Client: The target is Outer membrane protein beta-barrel domain-containing protein.

Target sequence: MKTLVALLALLFFQFSFGQAYSGKGDVKFQVGANFQNNGTGIMGSLDFGLGENISVGVASAYLLGVEKVRDLEGNETPFAKFDDRFDLKARFNANLGNVINVDENFDIYPGLYASLKNFGGHLGARYFFTSGFGVFTEVSVPISKYNTDSLTPAEKLHNQVSVNVGASFNI

Starting binder: SKENIVARKFTTAFITFAIRSEYDSYDDALDDFRDDLDDIADELRDDPRFQRNFERFMDVFLDILRDARQ

Here is the predicted structure of the unmutated complex.
């Protein structure tokens, strides 16, 4: 709640000439924080516009803030291994900002992804203050997990709802 | 372009923060991150609109990160 409210406060910034999605040839680089249950970390994404309302790309995240457990020698180690903390997605987006026709600076992009761990969907929003700089938020929800067994807490990482927030750059 | 330079520097600073937050005090890592972001903002002095919007973004982003510690 507080994170969403803080992101919405960014929308009080003044009018700008930014363009959140410019169609074919658009390239968006994004970097931000990933938040999910029992894990926080970093994420990056790169999306390429293929048409007026379609983009494709990749996204990756790695969770650094995971709970640590103490072993028999007193050493602290993460409860989750690299393979649990890391994910990589290929994704497809519908860029709906110009269909909604609210503002050139704004894009909303629902989409689908296939990752190392699941097939799912996401809903993202971008707001650009200038032609090349803006902010974004995304919510991702798994639809079908490749591992159908009961998941351990570590295996739930990147197999659950997550939120990304950060900076978006038109490169 | 200036946006590409900022993208590179912000990404580097954020990754550095993420690593430091695992090995150092979270509050110390945030303070260092703020210092890195201030340096980026100073490089934008010749584009005041970009500078102002980046500074507003960094303030909100740092608040989000501070609240996430809790």
């Amino acid at each position: 709640m507080k994170t969403l409210v803080a992101l919405l406060a960014l929308l009080f910034f003044q009018f700008s000439f930014g363009q959140a999605y410019s169609g074919k040839g658009d390239v968006k680089f994004q970097v931000g924080a990933n938040f999910q249950n029992n894990g926080t970390g970093i994420m990056g994404s790169l999306d390429f516009g293929l048409g007026e309302n379609i983009s494709v790309g990749v996204a990756s995240a790695y969770l650094l803030g995971v709970e640590k457990v103490r072993d028999l020698e007193g050493n602290e180690t993460p409860f989750a291994k690299f393979d649990d903390r890391f994910d990589l997605k290929a994704r497809f987006n519908a860029n709906l900002g110009n269909v909604i026709n609210v503002d050139e600076n704004f894009d909303i992009y629902p989409g689908l992804y296939a990752s190392l761990k699941n097939f799912g969907g996401h809903l993202g929003a971008r707001y650009f203050f200038t032609s090349g700089f803006g902010v974004f938020t995304e919510v991702s929800v798994p639809i079908s997990k490749y591992n159908t067994d009961s998941l351990t807490p570590a295996e739930k990482l990147h197999n659950q709802v997550s939120v990304n927030v950060g900076a978006s750059f038109n490169i | 372009s200036k946006e590409n330079i900022v993208a590179r520097k912000f990404t580097t600073a954020f990754i550095t923060f993420a690593i430091r937050s695992e090995y150092d005090s979270y509050d110390d890592a945030l303070d260092d991150f703020r210092d890195d972001l201030d340096d980026i903002a100073d490089e934008l002095r010749d584009d005041p609109r970009f500078q102002r919007n980046f500074e507003r973004f960094m303030d909100v982003f740092l608040d989000i990160l501070r609240d996430a510690r809790q």

Consultant: All structures and shifts in binding discussed here are computed predictions, unconfirmed by measurement.

Client: The first trial is N53H+D67R, in the binder's third helix. N53 rests against target F129, while D67 has no steady partner. What happens?

Consultant: The pair is favored by the calculation and becomes the parent sequence. H53 still meets F129, and R67 stays free of the target. A histidine ring may suit that aromatic neighbor, but neither change is tested alone.

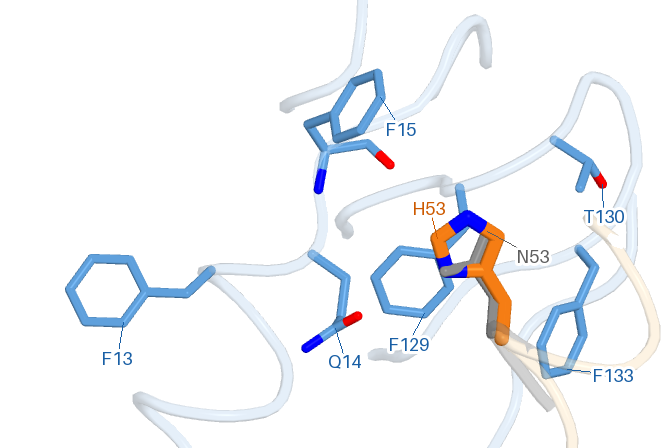
N53H near target F129 and F133, with the old side chain gray, the new one orange and target residues blue. Only one of the repeated predictions is pictured each time, with dashes for its possible hydrogen bonds; the text goes by what most predictions agree on, which may be fewer bonds.

Client: What about F57V? Binder F57 lies across target F133, V135, G166 and A167.

Consultant: It is far less likely to bind, by the model, and cannot be placed reliably. Glycine and alanine leave a low patch on the target strand, which a phenyl ring can probably fill and a short valine cannot.

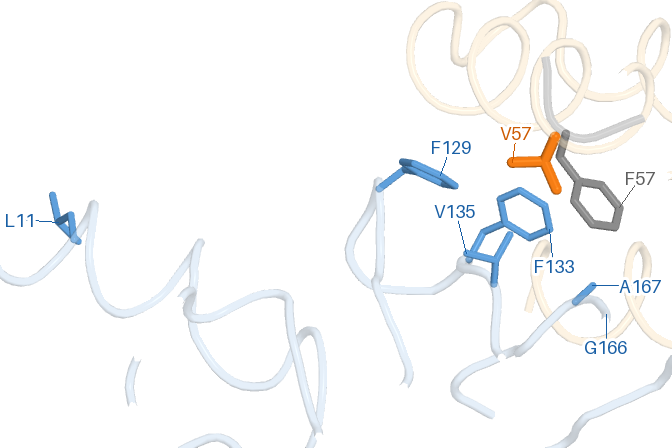
F57V with target F133, V135, G166 and A167.

Client: In A7E+F50I, the binder's first-helix A7 touches target F169, and its third-helix F50 touches target F133.

Consultant: This is predicted to be severely damaging, with no dependable binding arrangement. Burying a charge beside F169 could be costly, as could losing the ring against F133.

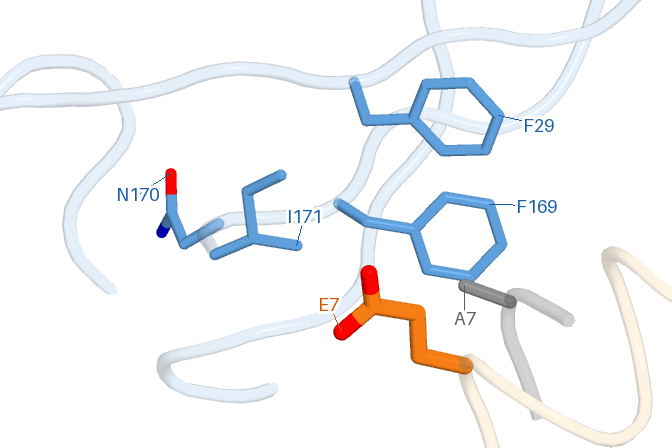
A7E with target F29 and F169.

Client: How does F10V+F57L fare? Binder F10 covers target V31, A167 and F169, beside the patch under F57.

Consultant: The calculation strongly disfavors it and finds no convincing complex. Both replacements are hydrophobic but smaller, so bulk or ring shape probably matters here.

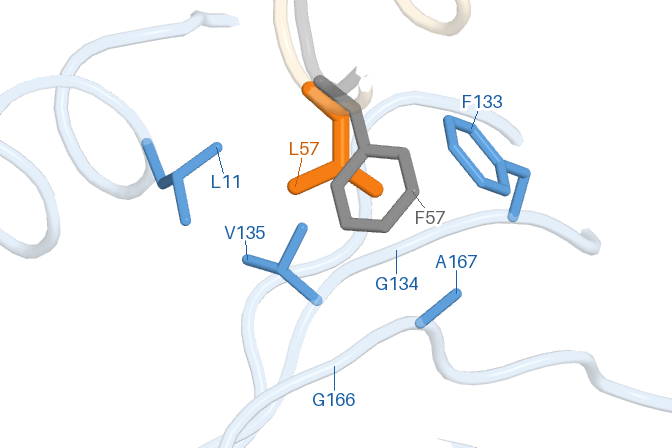
F57L laid onto the parent's pose, with target F133, V135 and A167.

Client: And A18L alone? A18, in the binder's first helix, sits against target L64.

Consultant: Binding becomes much less likely, by the model, and the binder's position is uncertain. The gap is probably too tight for leucine.

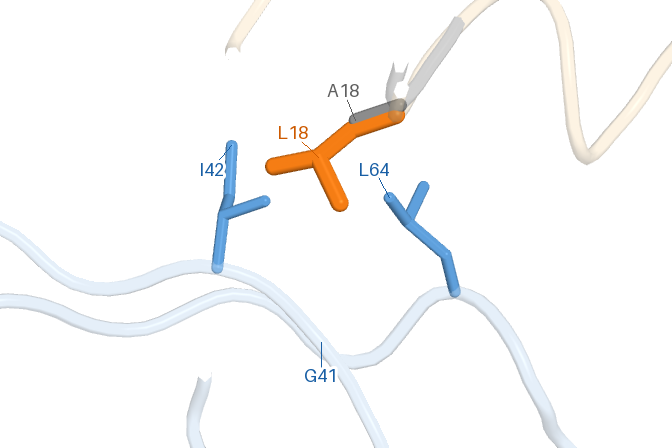
A18L laid onto the parent's pose, with target I42 and L64.

Client: E3P+F14L also changes the first helix. E3 touches target loop residue G132, and F14 lies on target G32, A33 and I42.

Consultant: These changes are predicted to be advantageous, and both enter the parent sequence. P3 keeps the G132 contact. L14 meets target V31, G32 and I42, while binder F61 now reaches G32. Leucine may make room for that ring, and proline often suits a helix start, but their contributions cannot be separated.

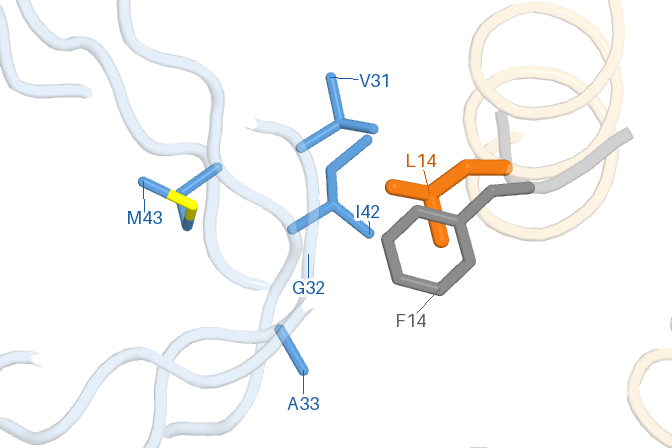
F14L with target V31, G32, A33 and I42.

Client: What does I15A+E22D do? Binder I15 grazes target I42, and binder E22 now forms a salt bridge with R85, on a target helix.

Consultant: It is disfavored by the calculation. A15 still grazes I42 and D22 keeps the bridge, so the contacts offer no clear explanation.

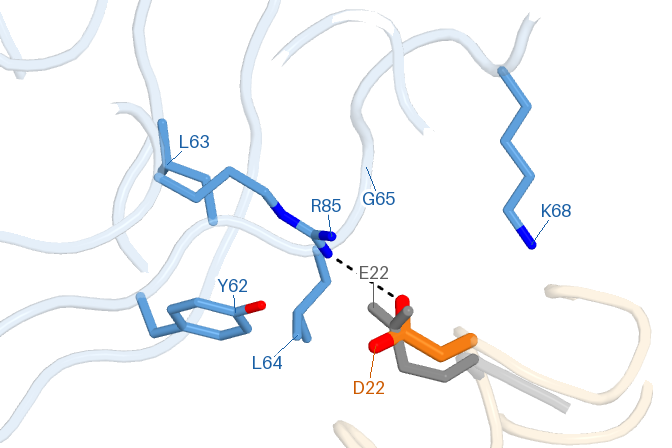
E22D with target L64, G65 and R85.

Client: E22D+F50M alters the same R85 partner, along with the binder ring that rests on target F133.

Consultant: This variant is less likely to bind, by the model. M50 holds on to F133, but D22 hardly reaches R85, and binder T11 loses target F29. Aspartate may be too short for a dependable bridge, though methionine could contribute to the loss.

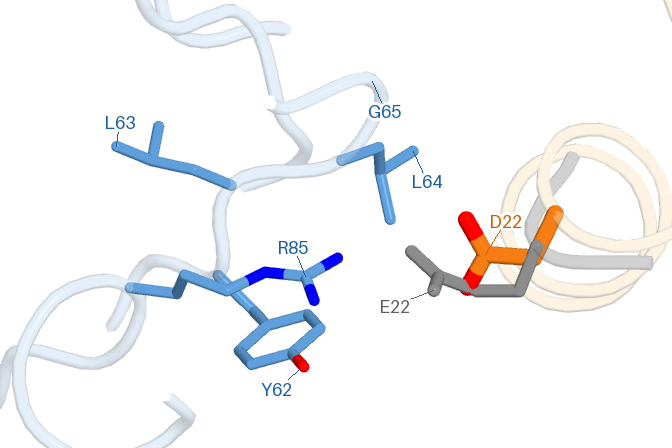
E22D with target Y62, L64 and R85.

Client: Now consider A7M+E22Y. Binder A7 currently touches target F29 and F169, while E22 pairs with target R85.

Consultant: The combination is predicted to be damaging. M7 keeps those contacts and adds target I171, while binder V6 and F50 pick up target F133 and T130, respectively. Y22 finds no steady partner, so the lost charge pair plausibly outweighs the added packing.

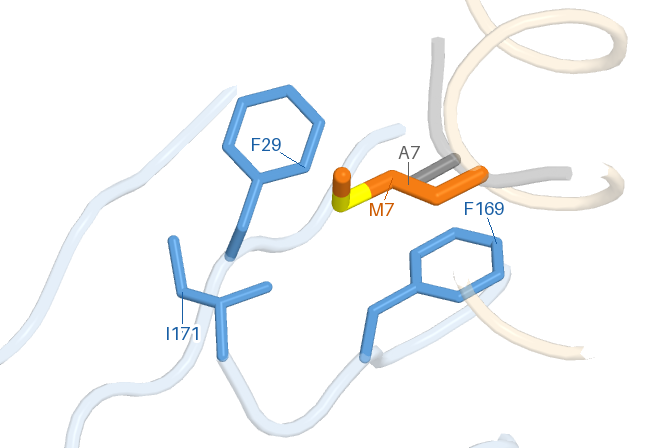
A7M with target F29, F169 and I171.

Client: What of P3E+H53G? Binder P3 sits on target G132, and binder H53 on target F129 and F133.

Consultant: It is heavily disfavored by the calculation. E3 retains G132 and binder N4 gains target I171, but G53 only brushes the rings, and binder F61 loses target V165. Glycine removes packing and tends to loosen helices, making it a likely culprit, although undoing the proline may also matter.

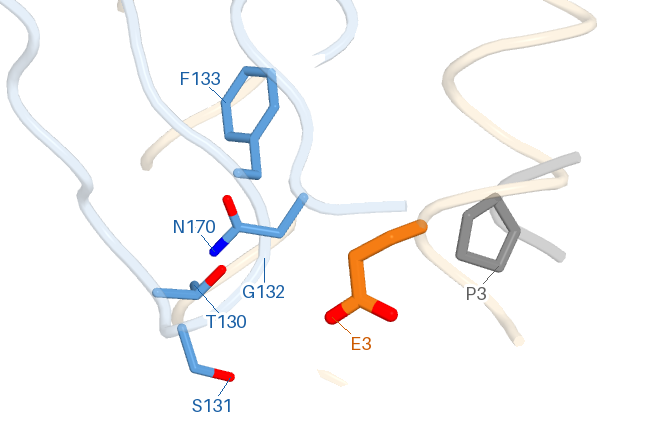
P3E with target S131, G132 and F133.

Client: F57Y+F61T changes neighbors on the binder's third helix. F57 covers target F133, V135, G166 and A167, and F61 covers target G32, A33, V165 and G166.

Consultant: The predicted damage is large, and no trustworthy placement emerges. Both changes bring hydroxyl groups to a nonpolar surface, and threonine also gives up a ring. Either could be responsible.

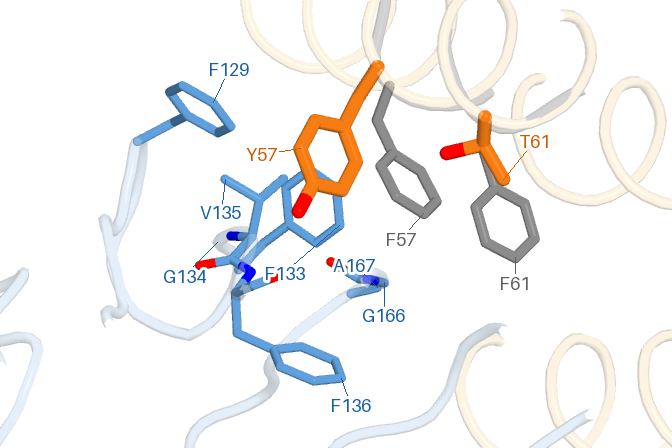
F57Y+F61T laid onto the parent's pose, with target F133, V135 and G166.

Client: How about E22Y+F54L? E22 bridges to target R85, and third-helix F54 leans on target F133.

Consultant: By the model, it is far less likely to bind and has no well-defined position. E22Y cost less when paired with A7M, which hints that the F54 ring matters, without proving it.

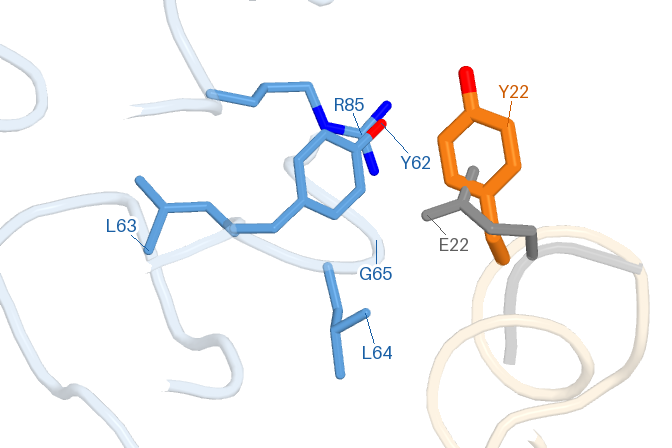
E22Y laid onto the parent's pose, with target L64 and R85.

Client: In V6M+L14A, binder V6 touches target F169, and binder L14 touches target V31, G32 and I42.

Consultant: The calculation disfavors this sharply and cannot settle on a complex. Alanine probably leaves a hollow over the strands, while methionine may crowd F169.

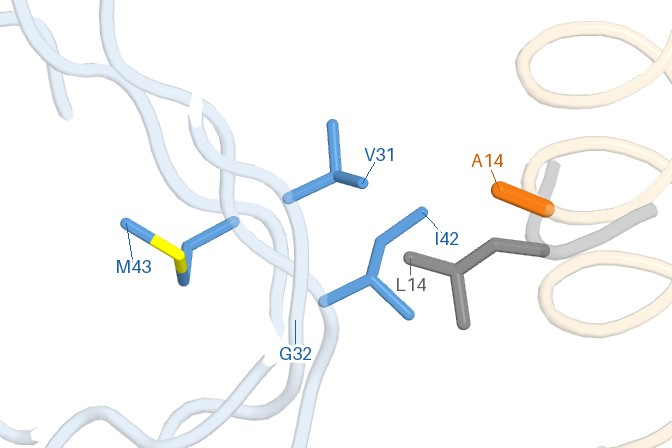
L14A laid onto the parent's pose, with target V31, G32 and I42.

Client: And V6W+L14F, at those same positions with the same target partners?

Consultant: It is predicted to be very damaging, again without a reliable arrangement. The starting binder accommodates F14, so suspicion falls more on the bulky tryptophan, though the return to phenylalanine may add to the cost.

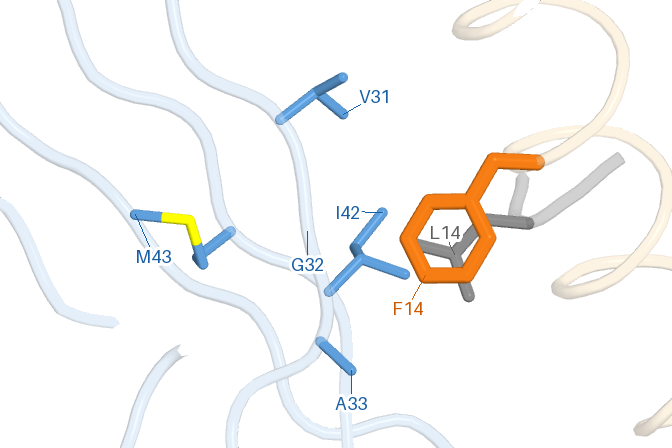
L14F with target V31, G32, A33 and I42.

Client: What does I64L do? I64, late in the binder's third helix, contacts target F35.

Consultant: It is more likely to bind, by the model, and joins the parent sequence. Binder L64 meets target V165, which binder F61 gives up, and binder A68 gains target T40. Leucine's different branching probably seats this end of the helix better.

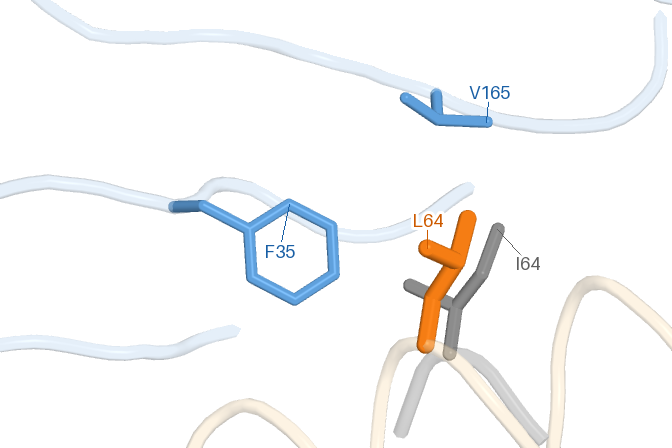
I64L with target F35 and V165.

Client: What about A18Y? Binder A18 now nestles against target I42 and L64.

Consultant: This change is strongly disfavored by the calculation. Y18 keeps both, adds target T40 and G41, and hydrogen-bonds to the G41 backbone, while binder I15 settles on I42. But the binder shifts: its T11, L14 and F17 lose target F29, V31 and L64, respectively. The large ring seems to pry the helix out of place.

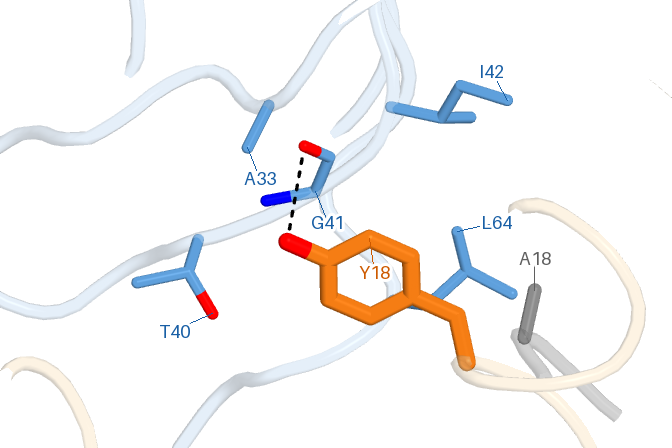
A18Y with target T40, G41, I42 and L64.

Client: A18G+R69I changes that same alanine, plus binder R69, which just skims target G65.

Consultant: The model makes it less likely to bind. I69 meets target T40 and binder Y26 gains target G65, but G18 loses I42 and scarcely touches target L64. Alanine's methyl group may be just the size for this gap, although R69I clouds the comparison.

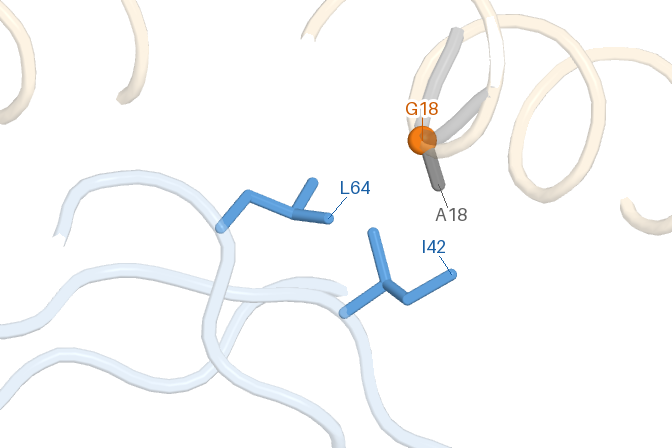
A18G with target I42 and L64.

Client: Which design comes out best overall?

Consultant: The one carrying E3P+F14L+N53H+I64L+D67R. It is far more likely to bind than the start, by the model, and its interface is confidently predicted.

Final binder: SKPNIVARKFTTALITFAIRSEYDSYDDALDDFRDDLDDIADELRDDPRFQRHFERFMDVFLDLLRRARQ

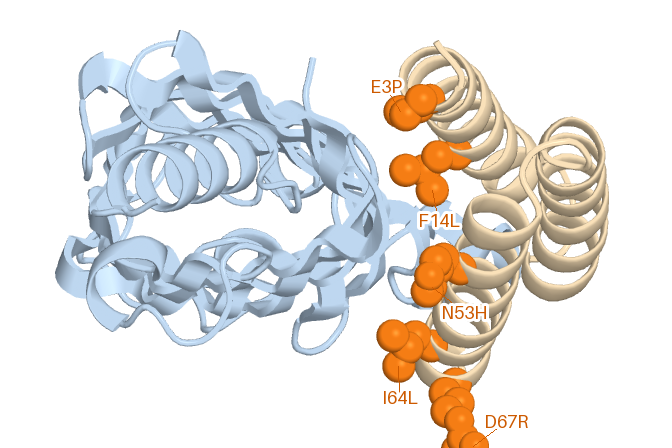
The whole final complex, with the target pale blue, the binder pale orange and side chains that differ from the start as orange spheres.

Client: So what does this target want from a binder?

Consultant: The predictions favor two helices laying closely fitted hydrophobic side chains across its strands. Binder F57 over target F133, V135, G166 and A167 has direct support from a single change. Phenylalanine also appears preferred at binder 10, by target V31 and A167, at 50 and 54, by target F133, and at 61, over target G32, A33 and G166, though that evidence comes from paired changes.

Elsewhere, the calculation favors leucine at binder 64 against target V165 and alanine at 18 against target I42 and L64. More tentatively, it favors P3, L14 and H53, compact V6 and A7 beside target F169, and a glutamate at 22 that reaches target R85.

The predictions argue against shrinking the aromatic core, putting polar groups on the nonpolar face, enlarging position 18, or placing glycine at helical contacts. Extra contacts are not expected to help when they displace the packing already there.